# Fitting an antibody Fv to a bacterial cupin

The starting design is an antibody Fv that sits across loops and strands of a bacterial cupin type-2 domain-containing protein. Its heavy-chain CDR loops make most of the contact, with CDR-L1 and CDR-L3 alongside.

Target sequence: MKHVDYKSVKFEPFEGADARGAGIRWLIGDKDGAENFAMRMIEIDPGGYSPCHSHKSEHEVFVWRGKGELRLEGSNHPLLPGTAVFVPGEVLHQFVNVSESEKLEFICVVPIKKP

Starting design: VH: QVQLVQSGAEVKKPGSSVKVSCKASGGSIYKLQIGWVRQAPGQGLEWVGSVFLLLESYNYARKFQGRVTITADKSSNIAYMELTSLRFEDTAVYYCARIHITMGPKKKGSVNIYLDVWGQGTTVTVSS VL: QSALTQPPSASGSPGQSVTISCTGTYNDVRRFNFGSWYQQHAGKVPKLMIFEVSKRPSGVPDRFSGSKSGNTASLTVSGLQAEDEADYYCSSEAGGKSNLVFGGGTKLTVL

This is the structural model for those sequences.
Amino acid sequence: MKHVDYKSVKFEPFEGADARGAGIRWLIGDKDGAENFAMRMIEIDPGGYSPCHSHKSEHEVFVWRGKGELRLEGSNHPLLPGTAVFVPGEVLHQFVNVSESEKLEFICVVPIKKP
Amino acid sequence: QVQLVQSGAEVKKPGSSVKVSCKASGGSIYKLQIGWVRQAPGQGLEWVGSVFLLLESYNYARKFQGRVTITADKSSNIAYMELTSLRFEDTAVYYCARIHITMGPKKKGSVNIYLDVWGQGTTVTVSS
Amino acid sequence: QSALTQPPSASGSPGQSVTISCTGTYNDVRRFNFGSWYQQHAGKVPKLMIFEVSKRPSGVPDRFSGSKSGNTASLTVSGLQAEDEADYYCSSEAGGKSNLVFGGGTKLTVL
Repeated sequence: MKHVDYKSVKFEPFEGADARGAGIRWLIGDKDGAENFAMRMIEIDPGGYSPCHSHKSEHEVFVWRGKGELRLEGSNHPLLPGTAVFVPGEVLHQFVNVSESEKLEFICVVPIKKP
Repeated sequence: QVQLVQSGAEVKKPGSSVKVSCKASGGSIYKLQIGWVRQAPGQGLEWVGSVFLLLESYNYARKFQGRVTITADKSSNIAYMELTSLRFEDTAVYYCARIHITMGPKKKGSVNIYLDVWGQGTTVTVSS
Repeated sequence: QSALTQPPSASGSPGQSVTISCTGTYNDVRRFNFGSWYQQHAGKVPKLMIFEVSKRPSGVPDRFSGSKSGNTASLTVSGLQAEDEADYYCSSEAGGKSNLVFGGGTKLTVL
């Protein structure tokens, strides 16, 4: 059983040319004994963005705080607190914080799968 | 300055498997996007797939789905590509490389993928 | 055959300019985001010369330039030098996934 404040979980910044002011907290996952789903918090500073990537597994996203955009090839979708998002597997995507002053925070749930 | 050093040449029989390693230095494999590209003798470059371990993101070219597994180990700082059910046409030099993926703000979807740091290559020969 | 078509060869004399084309050949051609070019000398690993259509990595001379028009990307090598003799590959993202496609390659000969 795990019961924690999300801010106490290690923040792992994304580092590289493809991300800015962004990182991840692995809130609940296989290291905690979870068998089916990993829950992650993604945090993006004002003007920042997540890495652009795709994933075989689908993503379920819930925006906790802030505002931003989900960028897909050919479309952009606004993100506001309470926005729920389904990203199908193998779709390239990037989350962008369009605010100049507020952090964008969203929960991302993915299946726990081996490569 | 990231560098990638690959394992040595392999000779394999048809139907067997090969696992090629790619050790990173100057950066953590955990936070890098690593791609795999192959080149058959006298032929061009061909995409195999990629891993981004931090996000547990794994991608495979459709041609190789079901036969390829791409992994990485944070503690050893090594990425791996394993190809199973080898065929004669799998004979190639296999490269690992650091991937960048960028997406422009335009509505048209300006996705760019490029490979700036390359391993030295690993020759895999499939013969009876 | 690759979904990206390059001429199999190109040539020029020292000091001249040579342009290598890269054209989408399938019905998905308008979805190719032509973006990068790689140089490969015989027996060597590929080297990134151009990314994001027209940008050069640090250390790549400004005589290498990239451009795009419609479904065709171009690599121009100006002030041609002997060391430019190599194979050149274009690449592009296709299909909105992490799916990279390479052209068939162009052997550039310096006369």

All structures and effects on binding here are a prediction model's presumably sensible guesses, and none has been measured.

H: and L: mark the binder's heavy and light chains, each numbered sequentially; target residues have no prefix. Every mutant is built on and compared with the parent, the best design so far.

## The heavy-chain loops

H:Lys31 lies against Glu15, forms a salt bridge with it and hydrogen-bonds to the Pro13 backbone. What happens on changing H:lysine 31 to threonine?

Result: The mutant comes out behind in the prediction. Threonine still touches Glu15 and bonds to its backbone, but in this parent that apparently does not repay the loss of lysine's salt bridge and Pro13 bond.

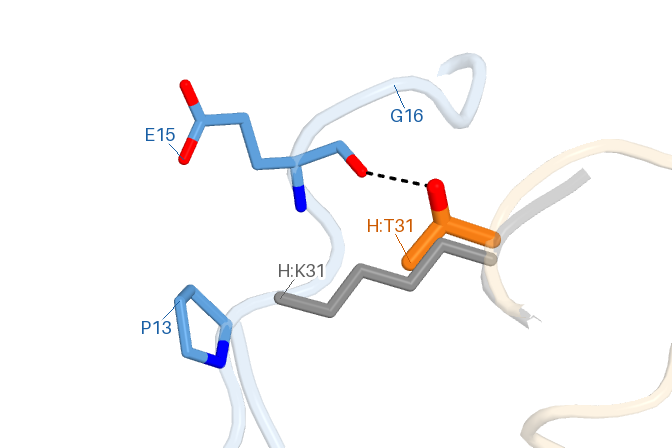
H:lysine 31 to threonine, with the old side chain gray, the new one orange, and target residues Pro13, Glu15 and Gly16 blue. Each close-up shows one of several predicted models, with close polar atoms joined by dashes; a bond that most other predictions lack is treated as absent in the text.

H:Ile101 rests on Cys52 and Leu92. How does H:isoleucine 101 to threonine fare?

Result: It falls behind in the prediction. Threonine keeps Cys52 but loses Leu92, suggesting that this hydrophobic patch prefers a larger, nonpolar side chain.

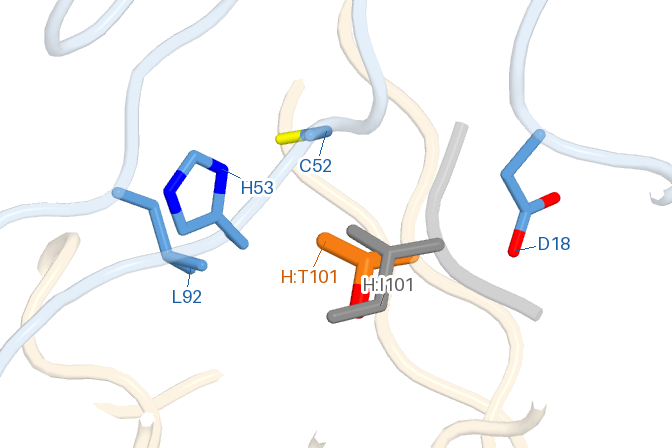
H:isoleucine 101 to threonine, with Asp18, Cys52, His53 and Leu92.

What about H:isoleucine 101 to valine over the same patch, together with H:proline 105 to aspartate, where the proline grazes Arg71?

Result: The pair comes out far behind in the prediction, and the binder cannot be placed reliably. A smaller hydrophobic group and the loss of proline's rigidity could each matter, but no contacts are available to judge by.

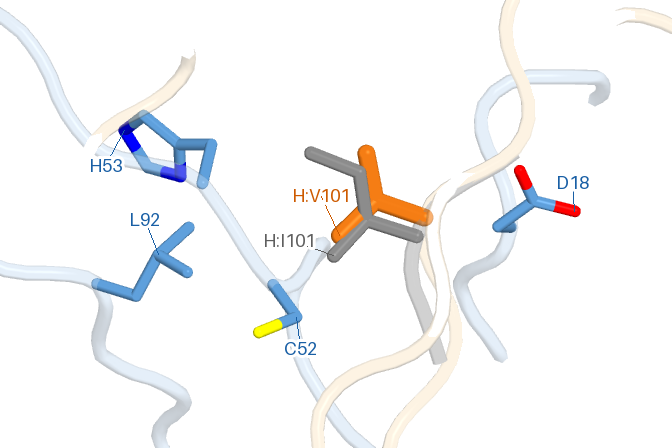
H:isoleucine 101 to valine, with Asp18, Cys52, His53 and Leu92.

H:Glu56 leans on Trp26, and its backbone bonds to His55. What does H:glutamate 56 to methionine do?

Result: The prediction is about level, so the parent stays. Methionine keeps the Trp26 contact, which seems not to need a charge. The His55 bond and the contact of H:Val111 with Glu73 disappear, perhaps offset by a bond from the H:Leu55 backbone to Arg40.

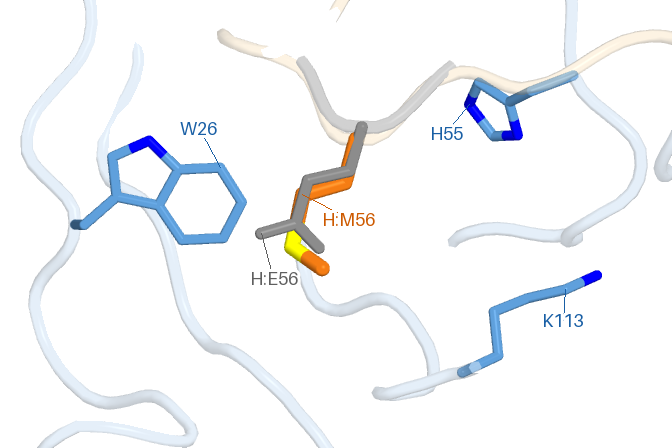
H:glutamate 56 to methionine, with Trp26, His55 and Lys113.

H:Leu54 nestles among Glu12, Phe14 and Ile24. How does H:leucine 54 to phenylalanine compare?

Result: Mutant and parent come out about even in the prediction, and leucine stays. The ring adds Pro13, but H:Glu56 leaves Trp26, and H:Thr69 and H:Thr71 leave Pro115. Extra bulk may merely trade one contact for another.

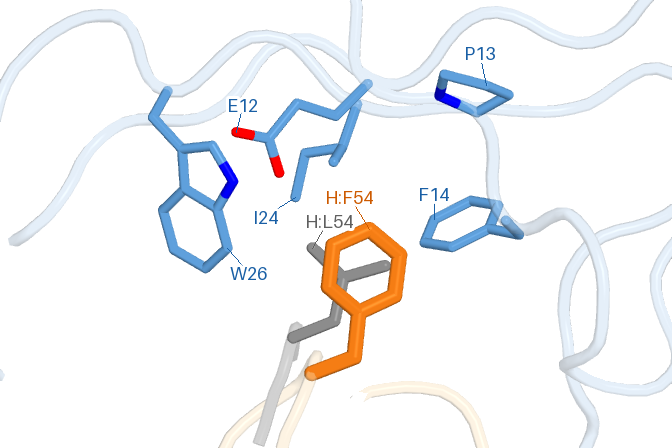
H:leucine 54 to phenylalanine, with Glu12, Pro13, Phe14 and Ile24.

In CDR-H3, H:Gly109 only brushes Glu73 and Gly74. What follows from H:glycine 109 to asparagine?

Result: This mutant comes out ahead in the prediction and becomes the parent. Asparagine lies against Arg71 and hydrogen-bonds to Arg71, Asn76 and the backbones of Leu72 and Ser75, while H:Met103 gains Gln94. An amide both donates and accepts hydrogen bonds, which probably suits the polar groups along these strands.

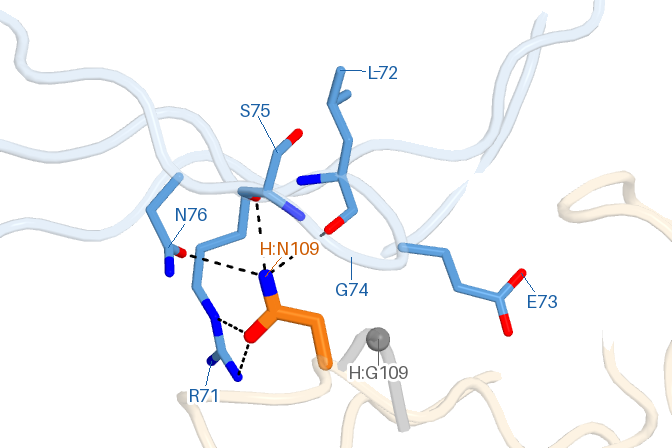
H:glycine 109 to asparagine, with Arg71 through Asn76.

## CDR-L3 and the surrounding heavy-chain contacts

The H:Gly104 backbone bonds to Arg71, and L:Ser98 bonds to Ser54. What if H:glycine 104 to aspartate is paired with L:serine 98 to valine?

Result: Together they land behind in the prediction. Aspartate hardly reaches Arg71, while valine meets His53 and bonds to Ser54 through its backbone. H:Leu54 loses Ile24 and H:Met103 loses Leu72. These losses may outweigh gains elsewhere, though neither mutation can be blamed alone.

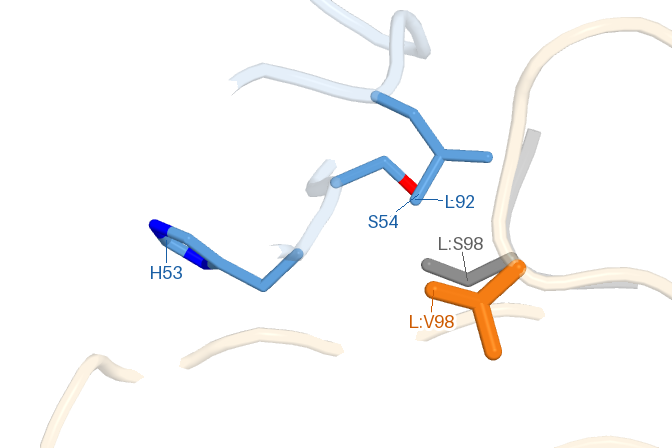
L:serine 98 to valine, with His53, Ser54 and Leu92.

H:Tyr58 sits against Pro115, the target's last residue. What comes of H:tyrosine 58 to leucine?

Result: The prediction puts it behind. Leucine leaves Pro115 and only skims Lys56 and Lys113, and H:Lys31 loses its hold on Glu15. A flat aromatic ring is probably the better partner for proline.

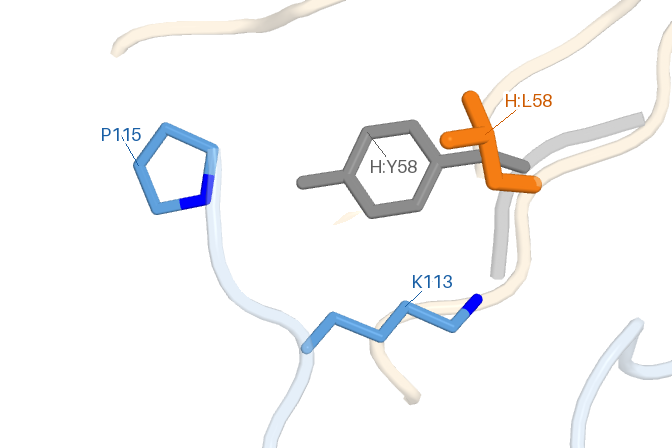
H:tyrosine 58 to leucine, with Lys113 and Pro115.

L:Gly95 makes faint contact with Glu73. What is the effect of L:glycine 95 to arginine?

Result: It draws about level in the prediction and is not kept. Arginine rests against Glu73 without forming a salt bridge, which may be why its charge adds little.

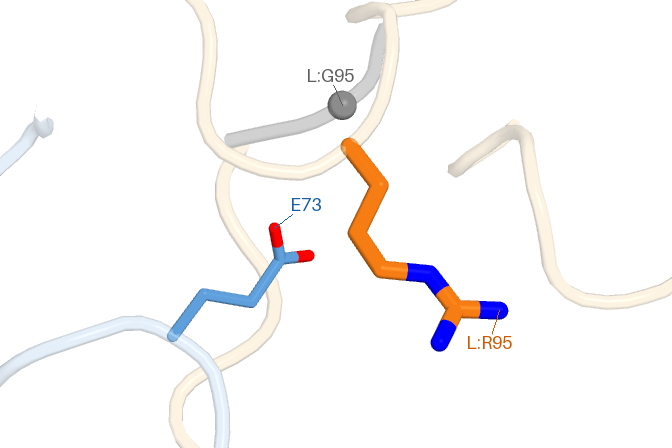
L:glycine 95 to arginine, with Glu73.

How does L:serine 98 to glycine fare, given the serine's hydrogen bond to Ser54?

Result: The prediction hardly moves, and serine stays. Glycine scarcely meets Ser54 or Leu92, but the L:Lys97 backbone now bonds to Ser54 and L:Glu93 reaches Leu92, plausibly compensating.

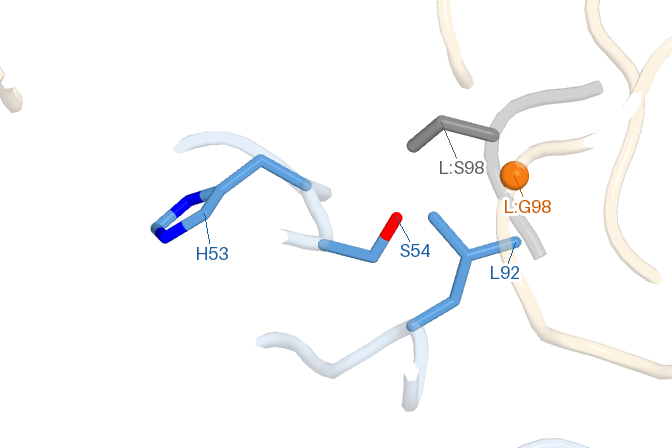
L:serine 98 to glycine, with His53, Ser54 and Leu92.

H:Phe52 lies on Pro51, while the L:Gly96 backbone bonds to Glu73 and the Leu92 backbone. What happens with H:phenylalanine 52 to serine plus L:glycine 96 to leucine?

Result: The mutant drops far behind in the prediction, with no dependable placement on the target. Removing an aromatic ring or crowding a close backbone contact could be responsible; the two cannot be separated here.

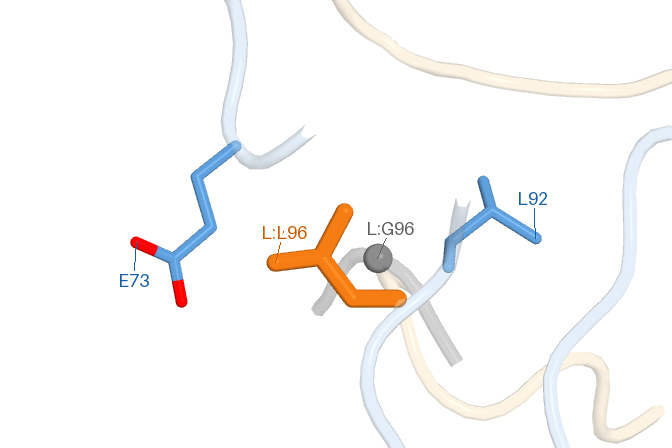
L:glycine 96 to leucine, with Glu73 and Leu92.

H:Met103 reaches among Cys52, Arg71, Leu72, His93 and Gln94. What does H:methionine 103 to aspartate do?

Result: It comes out far behind in the prediction. Aspartate forms a salt bridge with Arg71 but gives up methionine's packing, and H:Leu54 loses Ile24. The charge pair apparently cannot replace a long, flexible, nonpolar side chain.

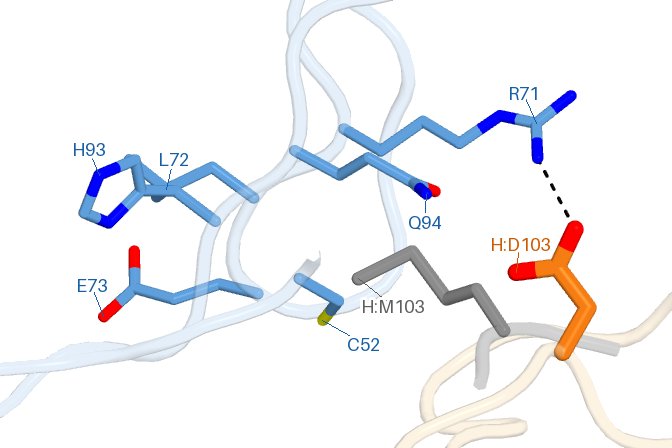
H:methionine 103 to aspartate, with Cys52, Arg71, Leu72, His93 and Gln94.

## Around Phe14, Pro51 and Glu90

H:Leu54 still contacts Glu12, Phe14 and Ile24. How does H:leucine 54 to isoleucine compare?

Result: Isoleucine comes out ahead in the prediction and is carried forward. It gives up Glu12, keeps Phe14 and Ile24, and bonds to Trp26 through its backbone. Branching closer to the main chain may position that bond while preserving the hydrophobic fit.

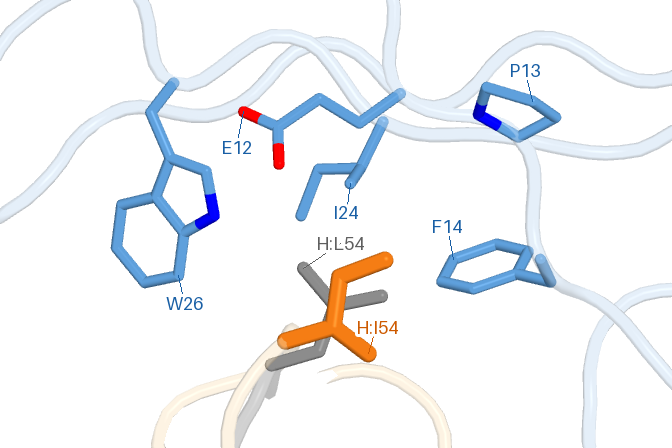
H:leucine 54 to isoleucine, with Glu12, Phe14, Ile24 and Trp26.

L:Gly95 grazes Glu73, and L:Ser98 bonds to Ser54 and now touches Leu92. What about L:glycine 95 to aspartate with L:serine 98 to proline?

Result: This pair finishes behind in the prediction. Aspartate finds no lasting partner, and proline rests on Ser54 and Glu90 without the hydrogen bond. The cost may lie partly in CDR-H3, where H:Met103 loses Leu72 and H:Asn109 loses its Arg71 packing and Leu72 bond.

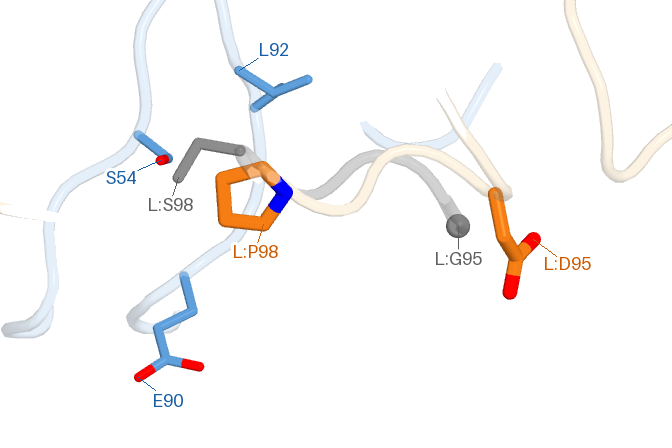
L:serine 98 to proline and L:glycine 95 to aspartate, with Ser54, Glu90 and Leu92.

H:Lys31 still holds Pro13 and Glu15, and L:Lys97 lies against Glu90. What if H:lysine 31 to threonine is combined with L:lysine 97 to glycine?

Result: The combination comes out ahead in the prediction and becomes the parent. Threonine touches Phe14 and Glu15 and bonds to the Glu15 backbone; glycine bonds backbone to backbone with Glu90. H:Phe52 gains Ala17 and His53, and the H:Ile101 backbone bonds to Asp18, though bonds from H:Asn59 to Ser54 and L:Gly96 to Glu73 vanish. Threonine alone fell behind earlier, so the gain may reflect the glycine, the pairing or the changed parent.

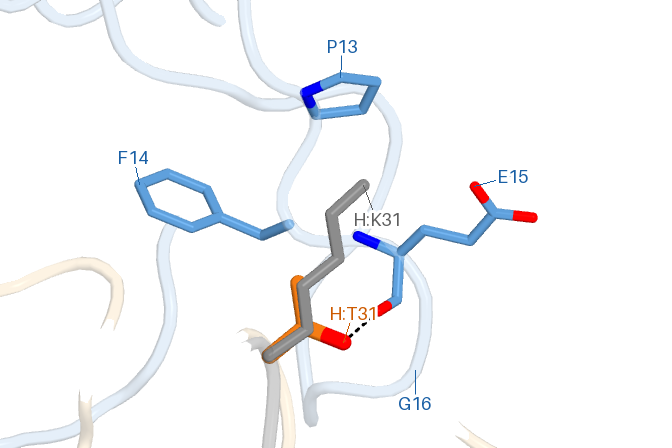
H:lysine 31 to threonine, with Pro13 through Gly16.

H:Phe52 now spans Ala17, Pro51 and His53. What follows from H:phenylalanine 52 to isoleucine?

Result: The mutant falls behind in the prediction. Isoleucine keeps only His53, and H:Ile101 loses its Asp18 bond. Neighbors gain contacts, including H:Leu55 with Pro51, but these seem not to replace the broad ring.

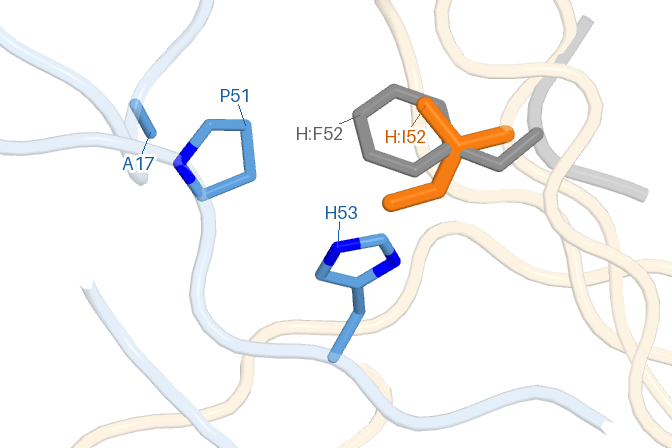
H:phenylalanine 52 to isoleucine, with Ala17, Pro51 and His53.

Near that ring, H:Ile54 touches Phe14 and Ile24 and bonds to Trp26. How does H:phenylalanine 52 to leucine fare alongside H:isoleucine 54 to proline?

Result: The prediction leaves this mutant far behind. Leucine retains only Pro51; proline keeps Phe14 and the Trp26 bond but loses Ile24. H:Tyr58 and H:Tyr60 also leave Pro115, suggesting that CDR-H2 shifts, though which mutation matters more is unclear.

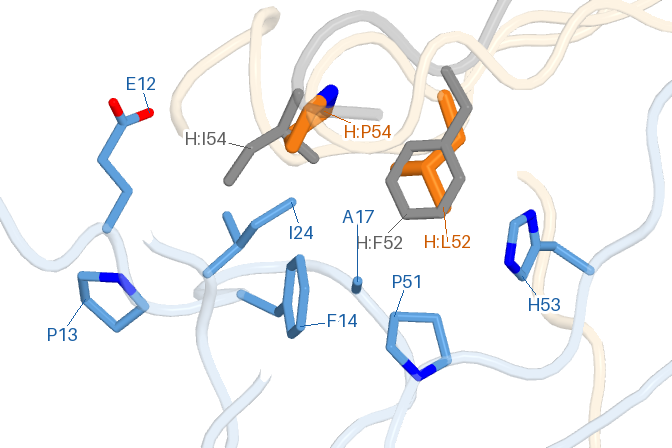
H:isoleucine 54 to proline and H:phenylalanine 52 to leucine, with Phe14, Ala17, Ile24, Pro51 and His53.

## The whole interface

The best design carries H:glycine 109 to asparagine, H:leucine 54 to isoleucine, H:lysine 31 to threonine and L:lysine 97 to glycine. It comes out far ahead of the start in the prediction, with a confidently modelled interface.

Final design: VH: QVQLVQSGAEVKKPGSSVKVSCKASGGSIYTLQIGWVRQAPGQGLEWVGSVFLILESYNYARKFQGRVTITADKSSNIAYMELTSLRFEDTAVYYCARIHITMGPKKKNSVNIYLDVWGQGTTVTVSS VL: QSALTQPPSASGSPGQSVTISCTGTYNDVRRFNFGSWYQQHAGKVPKLMIFEVSKRPSGVPDRFSGSKSGNTASLTVSGLQAEDEADYYCSSEAGGGSNLVFGGGTKLTVL

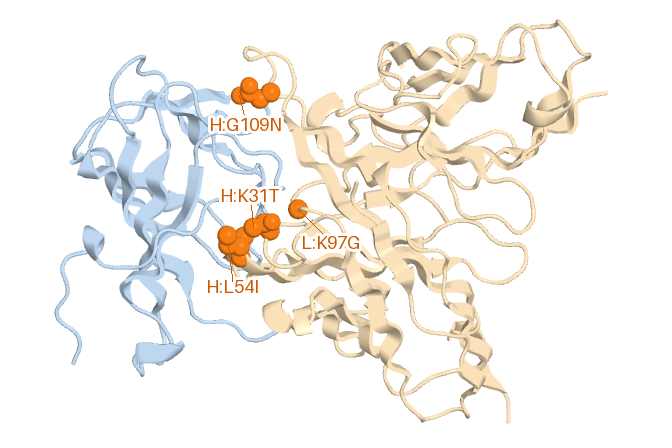
The final complex, with the target pale blue, the binder pale orange and side chains that differ from the start as orange spheres.

Against this target, the predictions favor well-fitted nonpolar side chains: isoleucine at H:54 against Phe14 and Ile24, isoleucine at H:101 over Cys52 and Leu92, and methionine at H:103. They also favor aromatic rings at H:52 and H:58, each beside a target proline, and an amide at H:109 to bond along Arg71 to Asn76. Threonine at H:31 and glycine at L:97 are supported only together.

Single changes at H:56, L:95 and L:98 make little predicted difference. The predictions argue against shrinking the nonpolar anchors or making them polar, even for a salt bridge. Added aspartates in CDR-H3 or CDR-L3, new prolines in contacting loops and bulk at L:96 also deserve caution, although most of that evidence comes from paired mutations.